Client: Which surface of Structural protein 2 does this nanobody cover?

Target: MKKEDFKFDFKALERMEDNGIYFGDLNERDYHSLALFFWACSPKYTLDEILGALIGGLLPVTVAELMEQLVDETKKAIALTAKK

Starting nanobody: QVQLQESGGGLVQAGGSLRLSCAASGQTLRNYIAGWFRQAPGKEREFVALIDGSGGRTYYADSVQGRFTISRDNAETTVYLQMNSLKPEDTAVYYCAAADLGGRYFSSDSIYWGQGTQVTVSS

Co-folded model of the target and the binder:
């Protein structure tokens, strides 16, 4: 698994919502919800591959790192509307 | 829809403190990022601080890190910016902004701004 295959962008948010998950409700002790979150950020991998990597401690990214990506995307989007 | 209203701006001496509030009314946002931007005369509006609507993770511009703290109330209807150790370069109009990330489509229509509150820090 490669770090660059994981993106928390607006498309990842759409996949999360389609599966009934929100980043605000993530529980670090709930591996199923975490696996769905990482899977939403990485359409290249299957849910089974993500779950296996999560349980084995082999994921190349953390929740915090992915959240920073979304915050950066959102900050840029907000800034673009300020110029009007 | 969501309306944002800032309050708490004013005139303060350098080294002083102010607390800004951003009250949200209308639709309750479930999945959001909200925070503060500021604009000094003749400058572009710049990022100050953001908070995510879930775990309360906070993000700061380097220029305010350690001096400013963003937070929210228990009802999640108000976002606060505690500004300590204020400097003359913090003088600006401070704007509250929020992005609704829970809709099917994200666009400029998903972003809300307040009208701004003036903060003036004298030497």
């Amino acid at each position: 698994m490669k770090k660059e295959d994981f993106k928390f962008d607006f498309k990842a948010l759409e996949r999360m919502e389609d599966n009934g998950i929100y980043f605000g409700d993530l529980n670090e002790r709930d591996y199923h919800s975490l696996a769905l979150f990482f899977w939403a950020c990485s359409p290249k991998y299957t849910l089974d591959e993500i779950l296996g990597a999560l349980i084995g401690g082999l994921l190349p990214v953390t929740v915090a790192e992915l959240m920073e990506q979304l915050v950066d995307e959102t900050k840029k989007a907000i800034a673009l509307t300020a110029k009007k | 829809q969501v309306q944002l209203q800032e309050s708490g701006g004013g005139l303060v001496q350098a080294g002083g403190s102010l607390r800004l509030s951003c009250a949200a009314s209308g639709q309750t946002l479930r999945n959001y990022i909200a925070g503060w931007f500021r604009q000094a005369p003749g400058k572009e509006r710049e990022f100050v601080a953001l908070i995510d609507g879930s775990g309360g993770r906070t993000y700061y511009a380097d220029s305010v890190q350690g001096r400013f703290t963003i937070s929210r109330d228990n009802a999640e209807t108000t976002v606060y910016l505690q500004m300590n150790s204020l400097k003359p370069e913090d003088t600006a109009v401070y704007y509250c902004a929020a992005a609704d990330l829970g809709g099917r489509y994200f666009s400029s229509d998903s972003i809300y701004w307040g009208q701004g509150t003036q903060v003036t820090v004298s030497s």

Consultant: A largely hydrophobic helical face and a neighboring loop, using all three CDRs and some framework. Every structure and outcome here is computed, not measured. Numbering is sequential along each chain, rather than by an antibody scheme.

Client: What does Ile33 to Met do in CDR1?

Consultant: It scores above the start and becomes the parent, the design that mutations build on. Methionine keeps the target's Leu70, Val71 and Thr74 and also reaches Phe23, perhaps improving hydrophobic packing. Binder Ser54 gains a hydrogen bond to target Gly24.

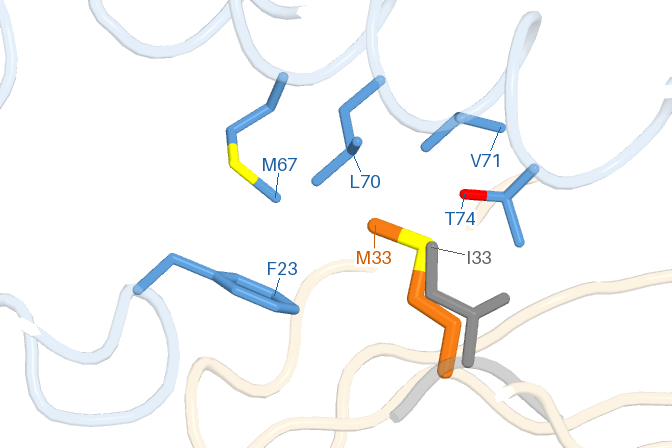
Ile33 to Met, old side chain gray and new orange, with target Phe23, Met67, Leu70, Val71 and Thr74 in blue. In every panel, a dashed line is a polar contact in that particular model; the text goes by what most predictions agree on, which may be fewer bonds.

Client: And Ala99 to Lys with Tyr105 to Glu, in CDR3?

Consultant: The ranking hardly moves, so the parent stays. Lysine adds target Phe10 and Thr74 to alanine's Ile78 contact, but binder Phe106 loses target Ala77. Position 105 is peripheral either way.

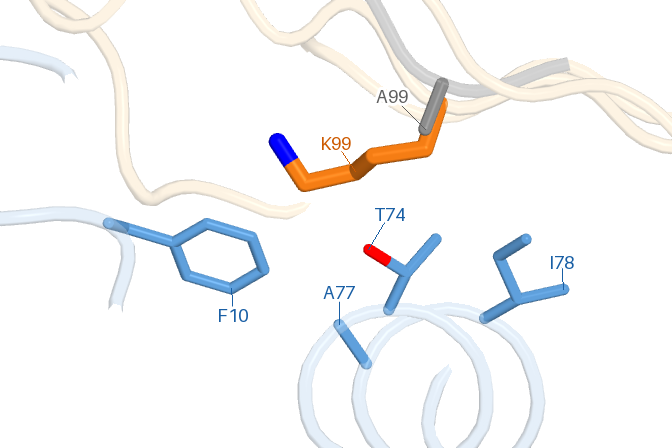
Ala99 to Lys, with target Phe10, Thr74, Ala77 and Ile78.

Client: Ile111 to Val, also in CDR3?

Consultant: It scores about level and is not kept. The shorter side chain loses target Ala77 but retains Ile78 and Thr81, which apparently suffices.

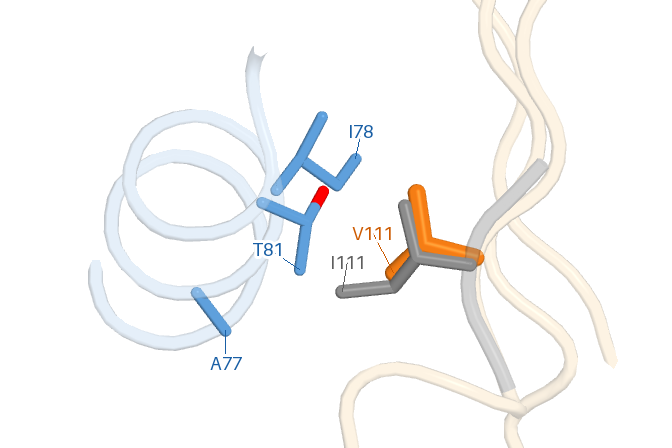
Ile111 to Val, with target Ala77, Ile78 and Thr81.

Client: What if that mutation joins Gly103 to Ala and CDR2's Leu50 to Pro?

Consultant: The variant ranks far lower, with no reliable binding geometry. Leu50 and Gly103 only graze the target in the parent. Since valine alone is tolerated, backbone strain from the other mutations is plausible.

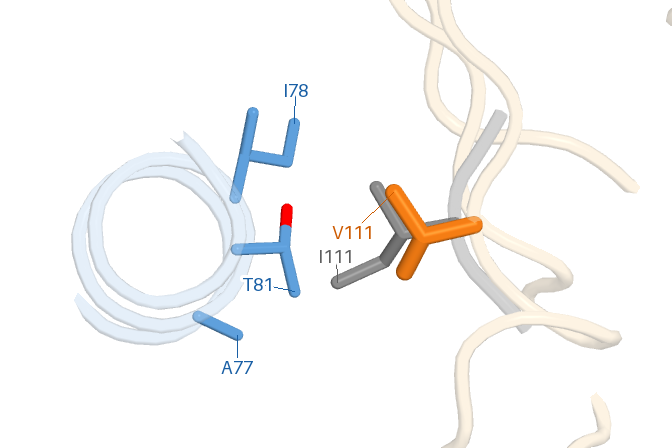
Ile111 to Val, overlaid on the parent's pose, with target Ala77, Ile78 and Thr81.

Client: Gly102 to Pro and Phe106 to Ile, in CDR3?

Consultant: They are predicted to destabilize the complex greatly, leaving its arrangement uncertain. Phe106 normally rests against target Phe10 and Ala77. Losing that ring or stiffening the loop could be responsible.

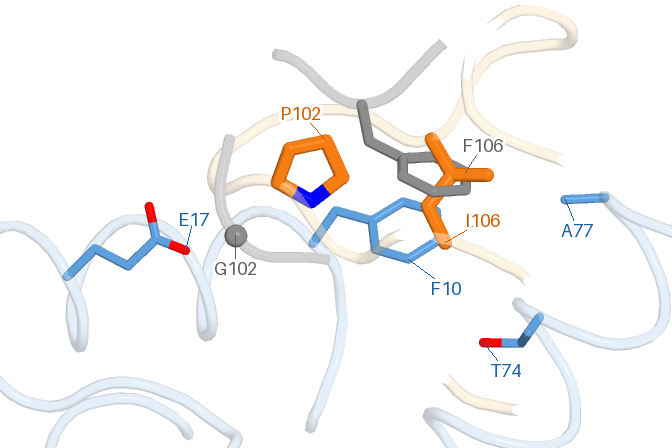
Phe106 to Ile and Gly102 to Pro, with target Phe10, Glu17, Thr74 and Ala77.

Client: How about Asn31 to Phe in CDR1 and Tyr59 to Trp in CDR2?

Consultant: Predicted affinity is lower. Tryptophan adds target Met67 and a hydrogen bond to Glu68, but phenylalanine loses asparagine's Phe23 contact and its bond to the target's Gly24 backbone. Those losses may outweigh the gains.

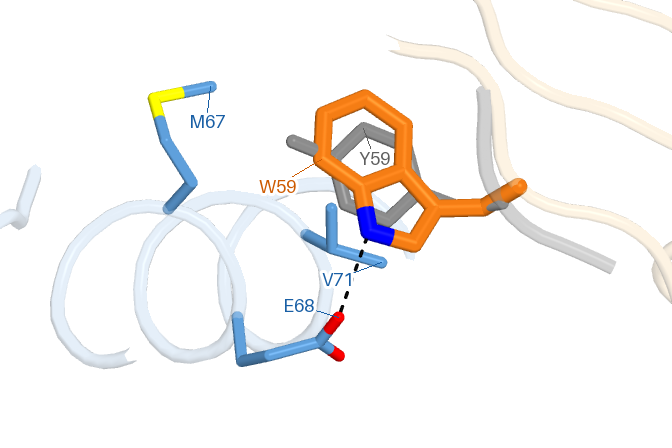
Tyr59 to Trp, with target Met67, Glu68 and Val71.

Client: Arg30 to Lys, in CDR1?

Consultant: It ranks alongside the parent, which stays. Arginine only brushes target Tyr22 and lysine finds no lasting partner, so little seems at stake in this parent.

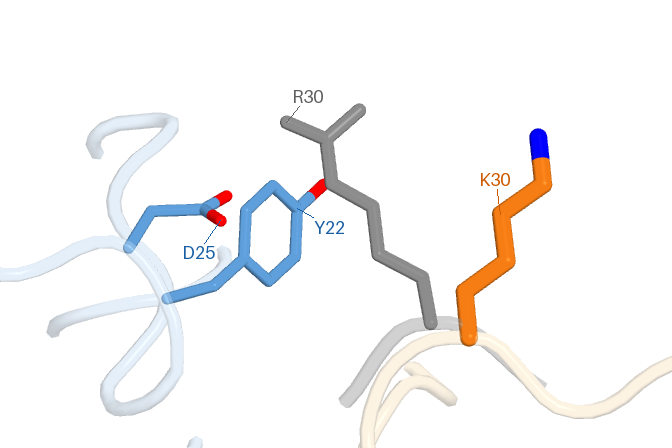
Arg30 to Lys, with target Tyr22 and Asp25.

Client: Ser54 to Pro with Tyr59 to Met, both in CDR2?

Consultant: This variant ranks higher and becomes the parent. Proline gives up serine's hydrogen bond but lies against target Phe23 as well as Gly24. Flexible methionine extends from target Val71 to Asp72 and Lys75. Either mutation could supply the benefit.

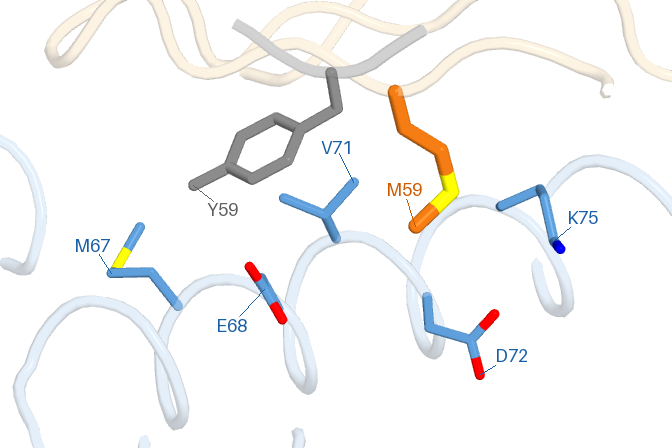
Tyr59 to Met, with target Met67, Glu68, Val71, Asp72 and Lys75.

Client: What about Arg104 to Gly in CDR3?

Consultant: It scores far below the parent and cannot be placed reliably. Arginine forms a salt bridge with target Asp18, and its backbone bonds to Glu17. Glycine removes the charge and may loosen the loop in this parent.

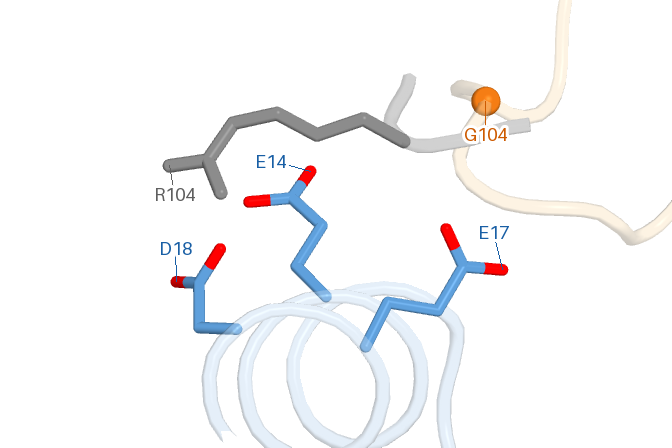
Arg104 to Gly, overlaid on the parent's pose, with target Glu14, Glu17 and Asp18.

Client: And Ile111 to Tyr?

Consultant: Predicted affinity is far lower, with no dependable structure. Isoleucine fits against target Ala77, Ile78 and Thr81, where a bulky ring probably lacks room.

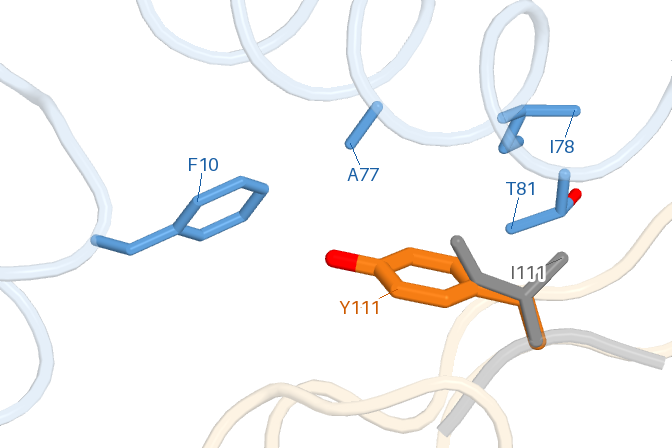
Ile111 to Tyr, with target Phe10, Ala77, Ile78 and Thr81.

Client: Ala99 to Val together with Ile111 to Val?

Consultant: The pair ranks far lower, and its docking is unresolved. Both original residues touch target Ile78. The earlier parent tolerates Val111 and Lys99, so branching near the backbone at 99 may be the trouble, though that mutation is not isolated.

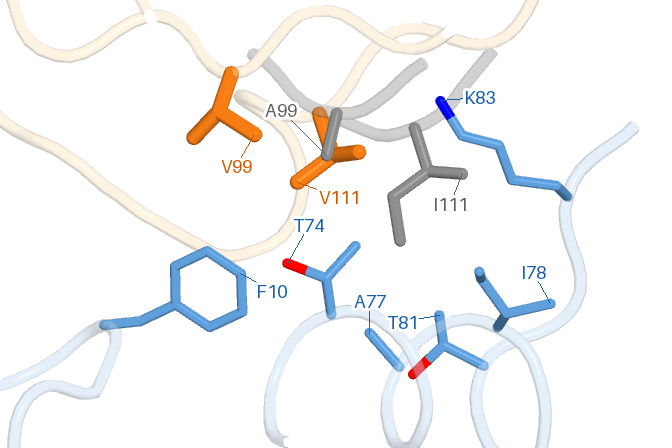
Ile111 to Val and Ala99 to Val, with target Phe10, Thr74, Ala77, Ile78, Thr81 and Lys83.

Client: Met59 to Val, with Leu101 to Lys and Gly102 to Ala in CDR3?

Consultant: This scores far below the parent, without a trustworthy pose. Leu101 sits against target Leu13 and Phe23, where burying a charge would probably be costly. The other mutations may contribute.

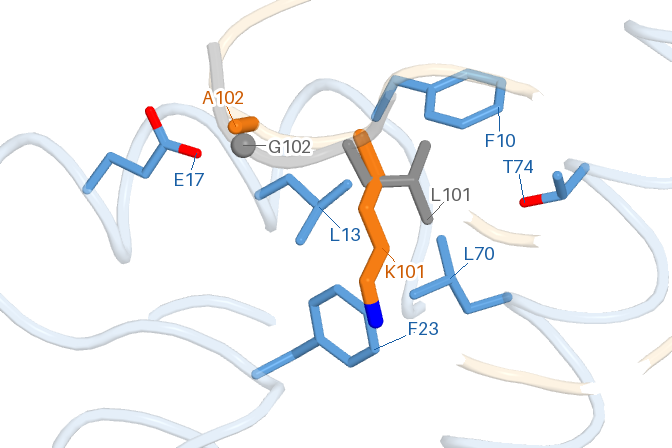
Leu101 to Lys and Gly102 to Ala, overlaid on the parent's pose, with target Phe10, Leu13, Glu17, Phe23, Leu70 and Thr74.

Client: Leu50 to Glu, Met59 to Leu and Ile111 to Tyr?

Consultant: Together they are predicted to destabilize the complex severely, and no clear binding mode emerges. Tyr111 alone could explain that, though glutamate also replaces a hydrophobic partner of target Val71, Thr74 and Lys75.

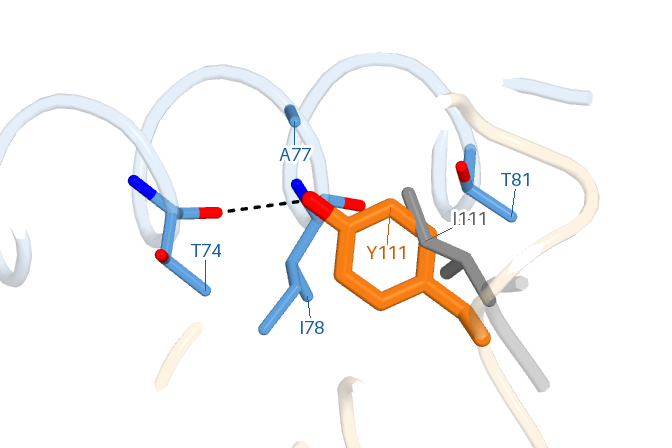
Ile111 to Tyr, with target Thr74, Ala77, Ile78 and Thr81.

Client: Gly55 to Phe in CDR2, with Met59 to Tyr and Arg104 to Gly?

Consultant: Predicted affinity is higher, and all three carry forward. Where Gly55 has no stable contact, phenylalanine reaches target Leu26, Asn27, Glu28, Val63 and Met67. Tyr59 meets target Glu68 and Val71, and binder Arg30 bonds to the target loop's backbone. These gains may offset losing Arg104's salt bridge, but none is isolated.

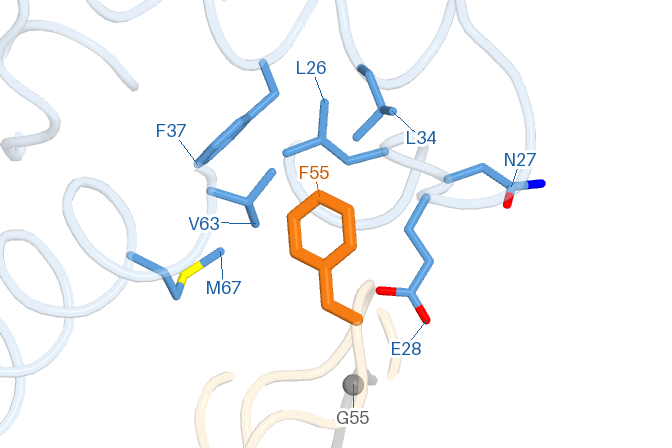
Gly55 to Phe, with target Leu26, Asn27, Glu28, Leu34, Phe37, Val63 and Met67.

Client: Arg30 to Asp, Leu50 to Pro and Phe106 to Leu?

Consultant: The variant ranks far lower and has no credible placement. It may lose arginine's bonds to target Gly24 and Leu26, distort the backbone at 50, or miss the ring against target Phe10 and Ala77.

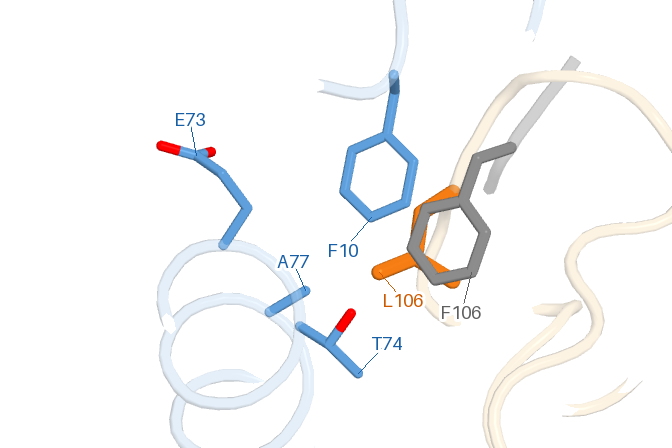
Phe106 to Leu, with target Phe10, Glu73, Thr74 and Ala77.

Client: And Met33 back to Ile?

Consultant: It scores above the parent and is kept. Here methionine touches target Leu70, Val71 and Thr74, while isoleucine also reaches Phe23. Both comparisons at this position favor whichever residue contacts Phe23, suggesting that the surroundings decide which fits.

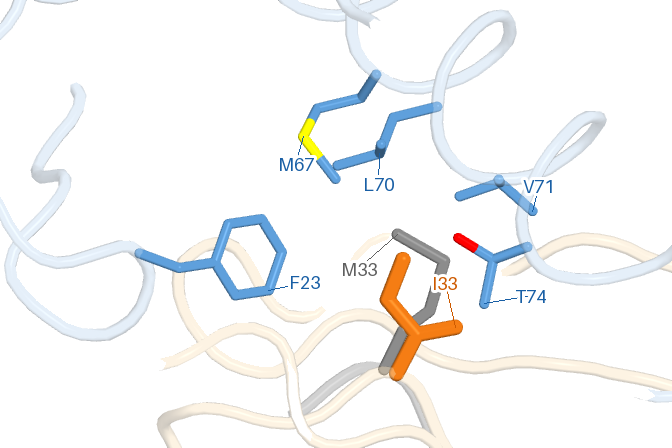
Met33 to Ile, with target Phe23, Met67, Leu70, Val71 and Thr74.

Client: Which design is best overall?

Consultant: That one, carrying Ser54 to Pro, Gly55 to Phe and Arg104 to Gly. It ranks far higher than the start, with a confidently predicted interface.

Final nanobody: QVQLQESGGGLVQAGGSLRLSCAASGQTLRNYIAGWFRQAPGKEREFVALIDGPFGRTYYADSVQGRFTISRDNAETTVYLQMNSLKPEDTAVYYCAAADLGGGYFSSDSIYWGQGTQVTVSS

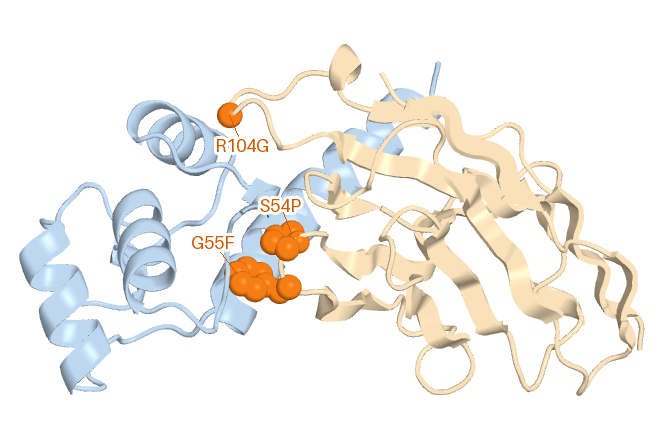
The final complex, target pale blue and binder pale orange, with side chains that differ from the start as orange spheres.

Client: So what does this target want from a binder?

Consultant: The predictions favor broad hydrophobic coverage. Aliphatic binder residues at 33 and 101 cover target Phe23 and Leu70, and an aromatic at 106 meets Phe10. Around target Ile78, they favor compact Ala99 and Ile111, supported by framework Phe37 and Trp113. At the target's loop, they favor binder Pro54 and Phe55, with Asn31 supplying a hydrogen bond.

They disfavor tyrosine at 111 and, less certainly because the mutations come in groups, valine at 99, proline at 50 or 102, charge at 50 or 101, and losing the ring at 106. Removing Arg104 is tolerated only in the designs with wider contact around the target's loop.